A methionine on one of the target's helices sits at the heart of this binding site, with phenylalanines from the adjoining loop beside it and charged residues around the rim. The target is an EthD domain-containing protein from Alphaproteobacteria, and the binder is a helical miniprotein of 64 residues. All structures and outcomes here are computed, and none has been checked by experiment.

Target sequence: MTDAAMAVWGDTAPEGDAEFSEWYHREHIPERVGMPGWRNGRRYRKIGRGKHKYLAVYDVDSMACFDDPAYRHALDHPTEWTSRMMGHFRNFVRATSRVRFSSGEALGSVIATVRYDPGTGDAEEIARWLAGTALHDLRNREGITRVQHWQADMGRSLAKTAEQAIRAGRDGEAPFTAVVEGTERAFVEAALVEAGIVEGLADRGARKVESGLYSMLFALHG

Starting binder sequence: VKYTDEMKANFVEMARSMNADELDAAMGRAGVSDEEYEEDRQELIDKALDDPQAFVRHMSHVIL

In the starting model, that methionine, Met86, meets Phe11 from the binder's first helix and Val56, Met59, Ile63 and Leu64 from its fourth helix and tail. Each step edits the best design so far.

What happens with arginine in place of Glu6, in the binder's first helix?

Prediction: The edit is very harmful, leaving the model without a reliable binding pose. Glu6 lies near the target's Glu15, so a positive side chain might seem to turn repulsion into attraction. The target's Arg90 is also in the vicinity and could repel an arginine, but that is only an inference. Glu6 stays.

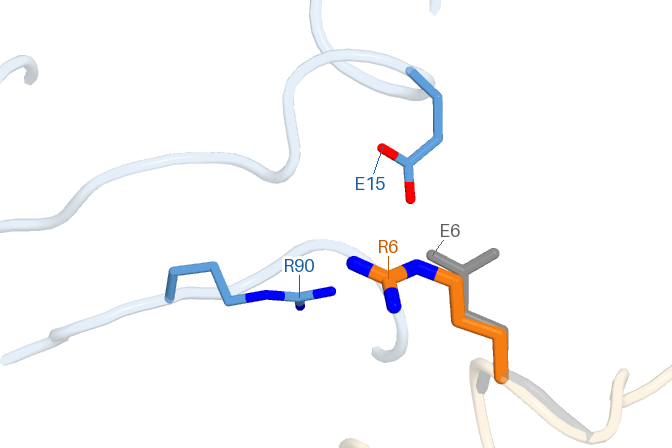
Arginine in place of Glu6 near target Glu15 and Arg90, overlaid on the earlier pose, with the old side chain gray, the new one orange and target residues blue. Here and below, any dashes link polar atoms that lie close in one sampled model; the text goes by what most predictions agree on, which may be fewer bonds.

How does the binder fare with serine in place of Ala20, in its second helix?

Prediction: The modelled interaction gets stronger. Alanine has no lasting contact with the target, whereas serine rests against target Ala168 and hydrogen-bonds to Asp171 through both backbone and side chain. A small hydroxyl suits a carboxylate partner, which may explain the gain. Elsewhere, binder Gly31 and Val32 reach target Gln164, while binder Ser17 and Glu22 lose their links to target Arg170. Ser20 is carried forward.

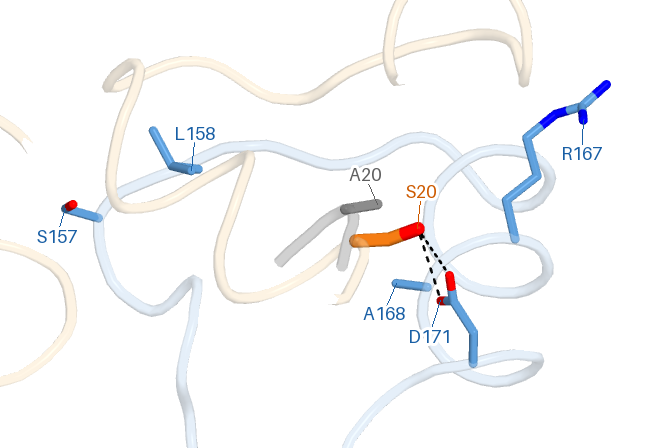
Serine in place of Ala20, with target Ser157, Leu158, Arg167, Ala168 and Asp171.

What about proline in place of Asn10 in the first helix, together with glutamate in place of Arg29 and proline in place of Ala30 in a loop?

Prediction: This step is helpful in the model. Asn10 hydrogen-bonds to the target's Arg90 and the backbone of Gly87; proline gives up those bonds and lays its ring against Gly87 and His88. Binder position 30 moves from target Lys160 to Leu158, while position 29 only grazes the target before and after. Binder Met14 and Met18 also gain contacts, with target Gly87 and Phe92 respectively. Better nonpolar packing is a plausible cause, though no single edit can take the credit. All three are kept.

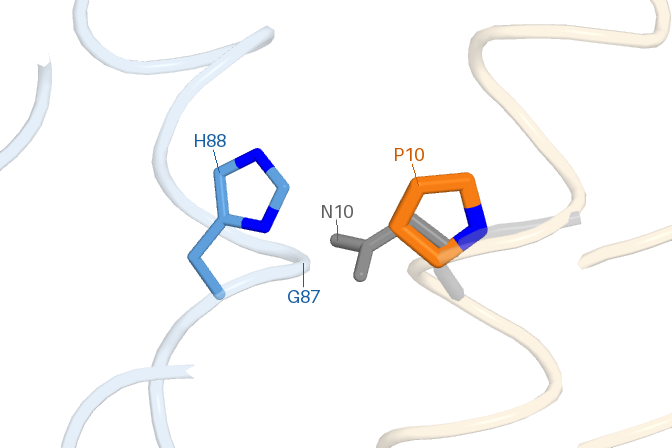
Proline in place of Asn10 beside target Gly87 and His88, with the old binder overlaid on the new pose.

What follows from histidine in place of Phe11, in the first helix?

Prediction: The modelled interaction gets far weaker, and the binder can no longer be placed with confidence. Phe11 lies against the target's Met86 and Gly87. A smaller, more polar ring may cover that patch less well, at least in this version of the binder. The edit is dropped.

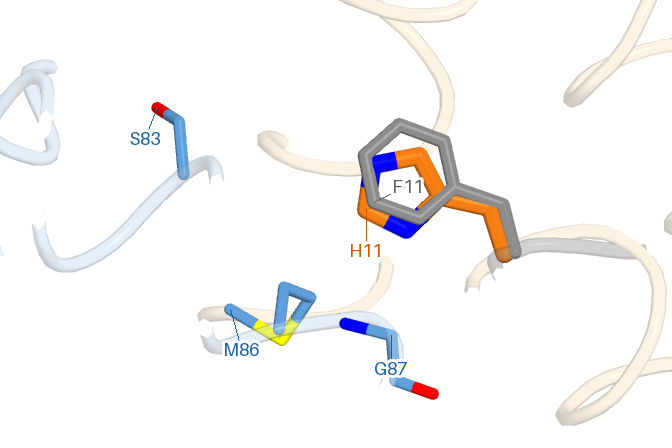
Histidine in place of Phe11, overlaid on the earlier pose, with target Ser83, Met86 and Gly87.

What does glutamine in place of Glu22 do in the second helix?

Prediction: The edit is harmless, with about the same computed result. Glu22 by now sits against the target's Asn91 and Phe92 and hydrogen-bonds to their backbone. Glutamine, similar in shape but neutral, keeps the packing without the bonds, which suggests that they add little. Binder Met14 gains contact with target Met86 as binder Val62 loses target Phe92. The best design so far keeps Glu22.

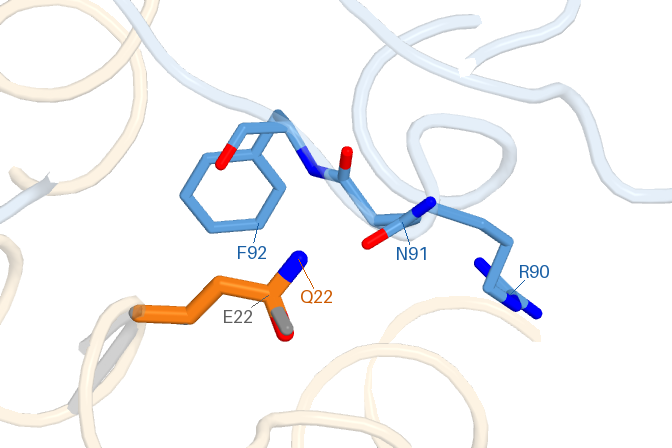
Glutamine in place of Glu22, with target Arg90, Asn91 and Phe92.

What if histidine in place of Phe11 comes with three edits in the third helix: histidine in place of Tyr37, phenylalanine in place of Asp40 and asparagine in place of Asp50?

Prediction: Together they make the modelled interaction stronger. His11 keeps phenylalanine's contact with target Met86 and adds a hydrogen bond to the backbone of Ser83, while binder Met14 also settles against Met86. None of the third-helix positions touches the target consistently, before or after.

Since His11 alone is predicted to be very harmful on the same design, something among its companions changes the result. They may alter the binder's own packing or, by removing two aspartates, its charge; the contacts do not say. All four edits are carried forward.

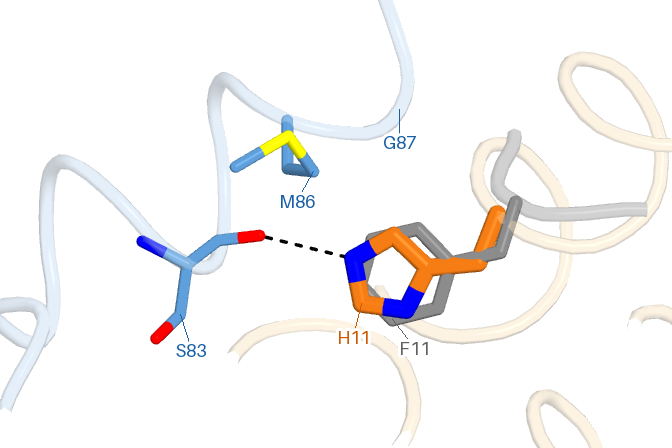
Histidine in place of Phe11, with target Ser83, Met86 and Gly87.

How does the design respond to asparagine in place of Tyr3, tyrosine in place of Met18, asparagine in place of Arg57 and glutamine in place of His61?

Prediction: The set is very harmful, and no dependable complex emerges. In the binder's loops, Tyr3 hydrogen-bonds to target Ser83 and Met18 leans on target Phe92. In the fourth helix, Arg57 and His61 both meet target Asp76, the histidine through a hydrogen bond. The short asparagines may fail to reach their partners, or tyrosine may crowd Phe92, but these effects cannot be separated. None of the edits is kept.

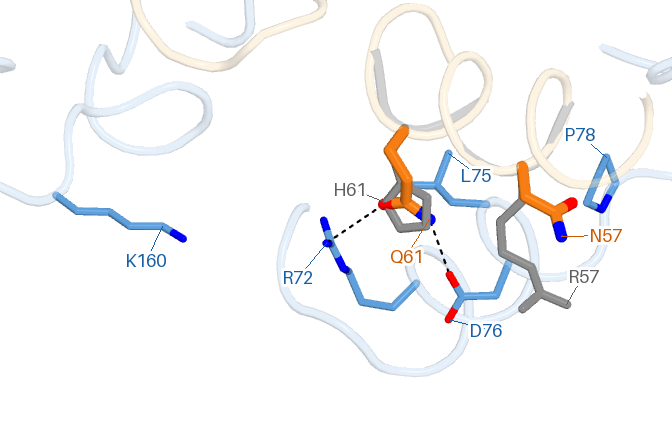
Glutamine in place of His61 and asparagine in place of Arg57, with target Arg72, Leu75, Asp76 and Pro78.

What comes of lysine in place of His11, glutamine in place of Glu22, threonine in place of Asp24 and leucine in place of Ile63?

Prediction: The modelled interaction weakens sharply, with no trustworthy pose. Gln22 appears harmless alone in an earlier step, and Asp24 in the second helix only brushes target Leu158, so suspicion falls on the other two. Lysine brings a charge to where His11 meets target Met86, and leucine branches differently from Ile63, which fits against target Phe89 and Phe92. Either could spoil the fit, and the step is set aside.

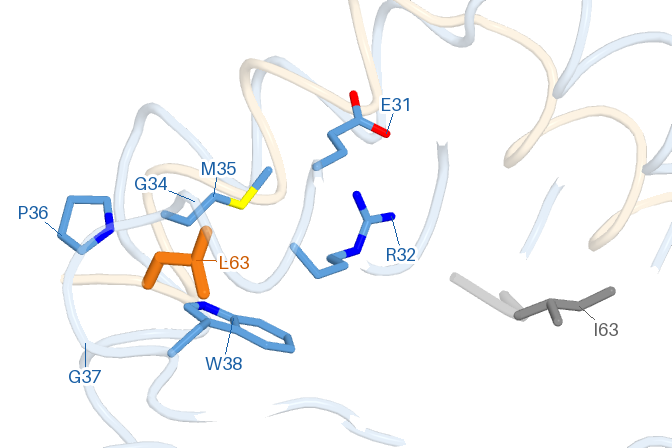
Leucine in place of Ile63, overlaid on the earlier pose, with target residues including Arg32, Met35 and Trp38.

What is the effect of methionine in place of Val1, asparagine in place of Pro10, tyrosine in place of His11 and proline in place of Val62?

Prediction: This combination is very harmful and leaves the binder's position uncertain. At the binder's tip, Val1 touches target Glu80, while Pro10 and His11 lie along the target helix bearing Met86. Tyrosine is probably too long to reproduce histidine's bond to Ser83. Val62 contacts target Phe92 from the fourth helix, which proline could distort because it lacks a backbone amide hydrogen. The cause is unresolved, and the best design so far stands.

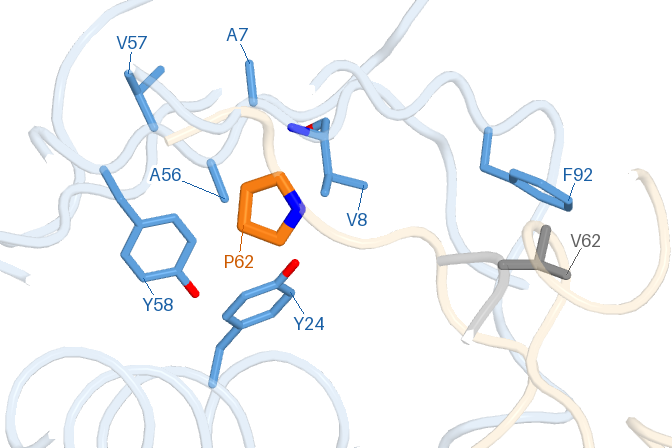
Proline in place of Val62, overlaid on the earlier pose, with target residues including Val8, Tyr24 and Phe92.

Where do asparagine in place of His11, tyrosine in place of Arg57 and aspartate in place of Val62 lead?

Prediction: The modelled interaction gets much weaker, and no clear docking remains. Asparagine has no ring to set against target Met86, tyrosine removes a positive charge beside target Asp76, and aspartate puts a negative one where valine meets target Phe92. Each is a plausible mismatch, though none is tested alone. All are discarded.

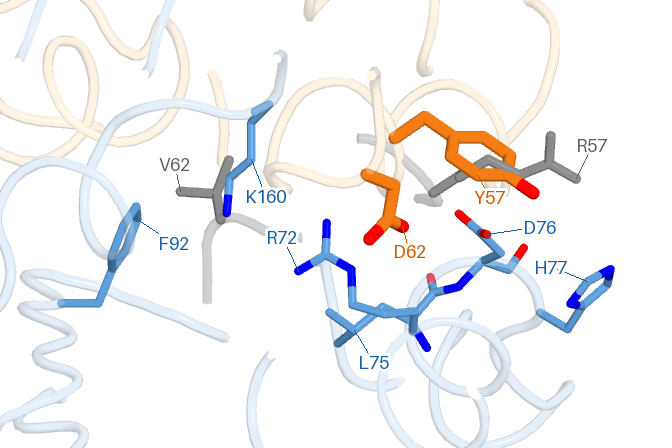
Tyrosine in place of Arg57 and aspartate in place of Val62, overlaid on the earlier pose, with target residues including Leu75, Asp76 and Phe92.

What happens with threonine in place of Asp24, aspartate in place of Glu29, tryptophan in place of Phe55 and leucine in place of Val56?

Prediction: The step is very harmful, yielding no convincing pose. In the best design so far, Glu29 forms a salt bridge with target Arg167, which the shorter aspartate may not reach. Val56 nestles among target Pro78, Ser83 and Met86, and its neighbor Phe55 skims Met86, so enlarging both could push the fourth helix away. Asp24 has little contact to lose, although it could matter to the fold. Nothing is carried forward.

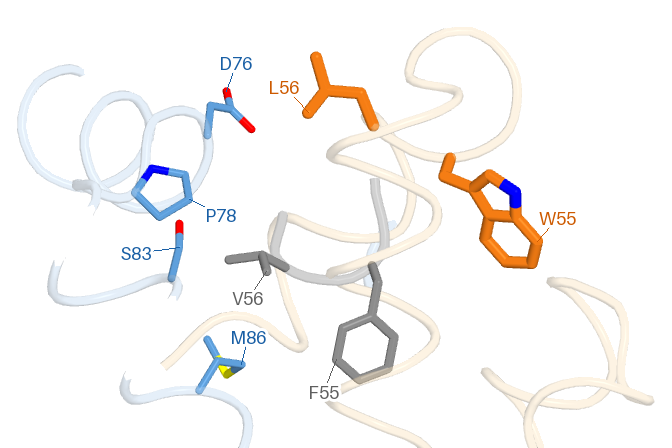
Leucine in place of Val56 and tryptophan in place of Phe55, overlaid on the earlier pose, with target Asp76, Pro78, Ser83 and Met86.

How about histidine in place of Pro10, serine in place of Val56, threonine in place of Met59 and lysine in place of Leu64?

Prediction: The modelled interaction is far weaker, with no settled arrangement of the two chains. Met59 spans target Met86 and Phe92, and the terminal Leu64 tucks against target His28, Met86 and Phe89. Making these and Val56 polar or charged probably strips away much of the hydrophobic cover around Met86. Losing the proline ring at target Gly87 and His88 may contribute too. The edits are dropped.

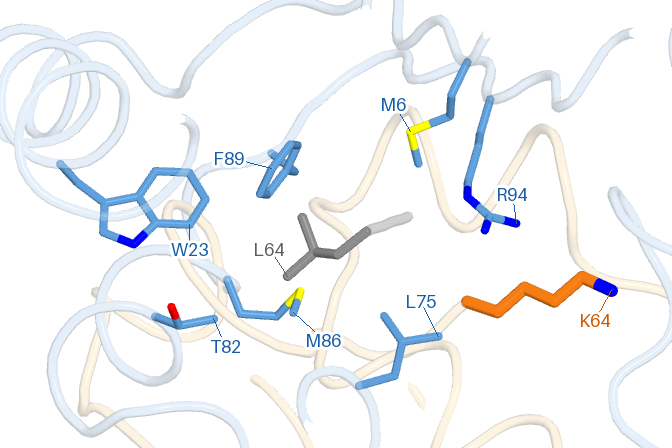
Lysine in place of Leu64, overlaid on the earlier pose, with target residues including Trp23, Met86 and Phe89.

What results from arginine in place of Val1, tryptophan in place of Asp24, threonine in place of Val56 and glutamine in place of Leu64?

Prediction: These edits are very harmful, and the model cannot place the binder reliably. Arginine might have paired with target Glu80, and tryptophan might have covered target Leu158, but no benefit shows. Threonine and glutamine roughly preserve the size of Val56 and Leu64 while adding polar groups near target Met86. This hints that size alone is not enough there, though the other edits could share the blame. The best design so far is unchanged.

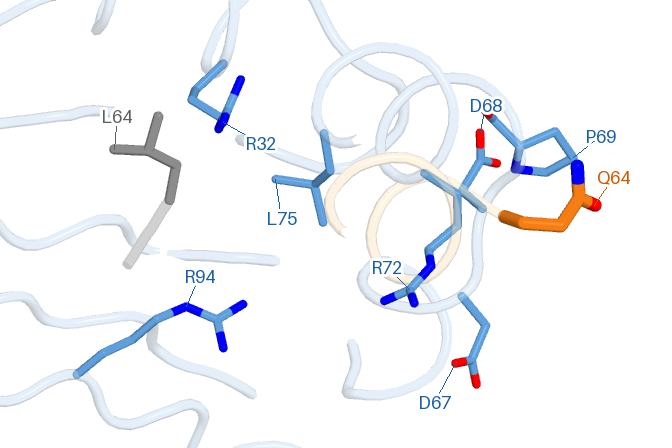
Glutamine in place of Leu64, overlaid on the earlier pose, with target residues including Arg32, Leu75 and Arg94.

What does glutamine in place of Glu22 do alone, now that His11 and the third-helix edits are present?

Prediction: It is harmless again, leaving the modelled interaction about level. Glutamine stays against target Asn91 and Phe92 without the backbone hydrogen bonds, and binder Val62 again loses touch with Phe92. The charge at position 22 seems dispensable, but with no gain, Glu22 remains.

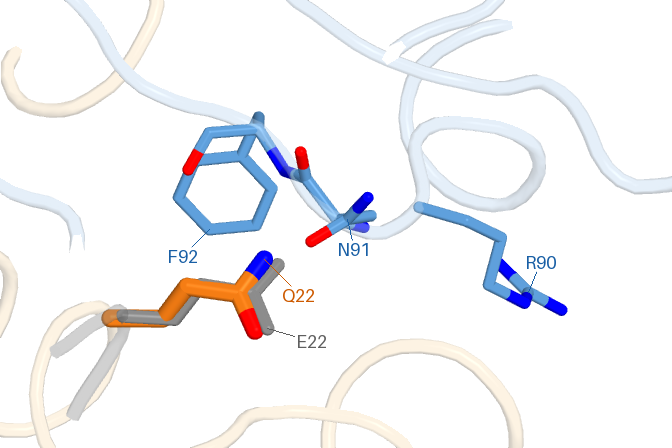
Glutamine in place of Glu22, beside target Arg90, Asn91 and Phe92.

How does the binder fare with valine in place of Asn19 and serine in place of Gly28, both in loops, plus alanine in place of Ser60 in the fourth helix?

Prediction: The modelled interaction gets weaker. Alanine still touches target Leu75 but lacks the hydroxyl with which Ser60 bonds to that residue's backbone. Binder positions 19 and 28 lose their glancing contacts, with target Asn91 and around Leu158 respectively, and the salt bridge from binder Glu29 to target Arg167 disappears. The lost polar links may explain the decline, though no edit is isolated. The step is not kept.

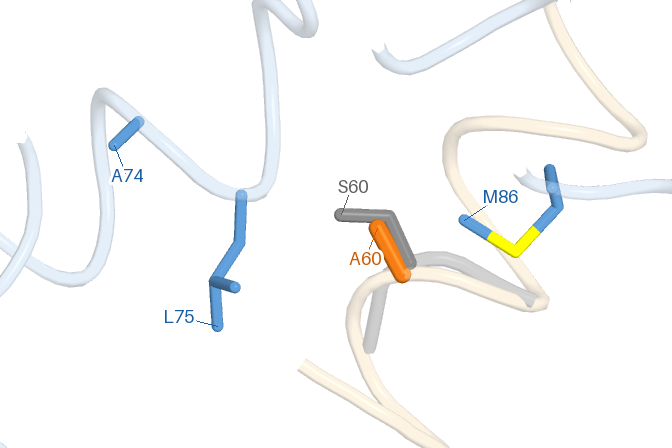
Alanine in place of Ser60, with target Ala74, Leu75 and Met86.

The best design overall comes from the sixth step and carries Pro10, His11, Ser20, Glu29, Pro30, His37, Phe40 and Asn50. Its interface is confidently modelled, and its predicted interaction is far stronger than that of the starting design.

Final binder sequence: VKYTDEMKAPHVEMARSMNSDELDAAMGEPGVSDEEHEEFRQELIDKALNDPQAFVRHMSHVIL

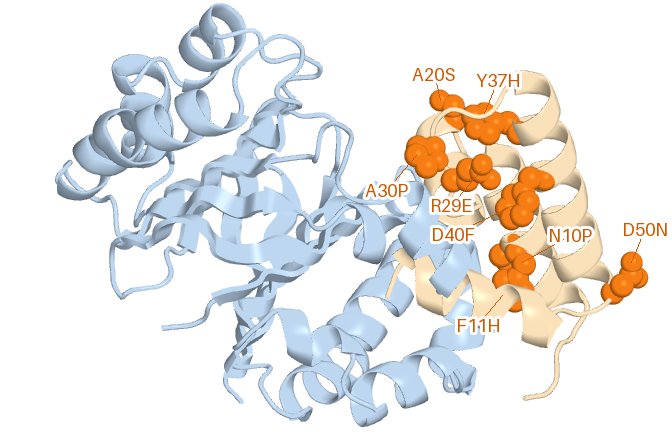
The whole final complex, with the target pale blue, the binder pale orange and side chains that differ from the start as orange spheres.

The predictions favor a binder that covers the target's Met86, Phe89 and Phe92 with nonpolar side chains: Met14 and Met18 from one side, and Val56, Met59, Val62, Ile63 and Leu64 from the fourth helix and tail. Proline suits binder position 10, and position 11 takes a ring, with histidine favored only alongside the third-helix edits. At the rim, the favored design pairs binder Tyr3 and His11 with target Ser83, Ser60 with the backbone of target Leu75, Arg57 and His61 with target Asp76, and Glu29 with target Arg167. Serine at position 20 helps when introduced, although its contacts do not persist, and position 22 accepts glutamate or glutamine.

The predictions disfavor arginine at binder position 6. With less certainty, because those edits come in groups, they also argue against polar or charged side chains at positions 56, 59, 62 and 64, extra bulk at 55 and 56, proline in the fourth helix, and removing the hydroxyl of Ser60.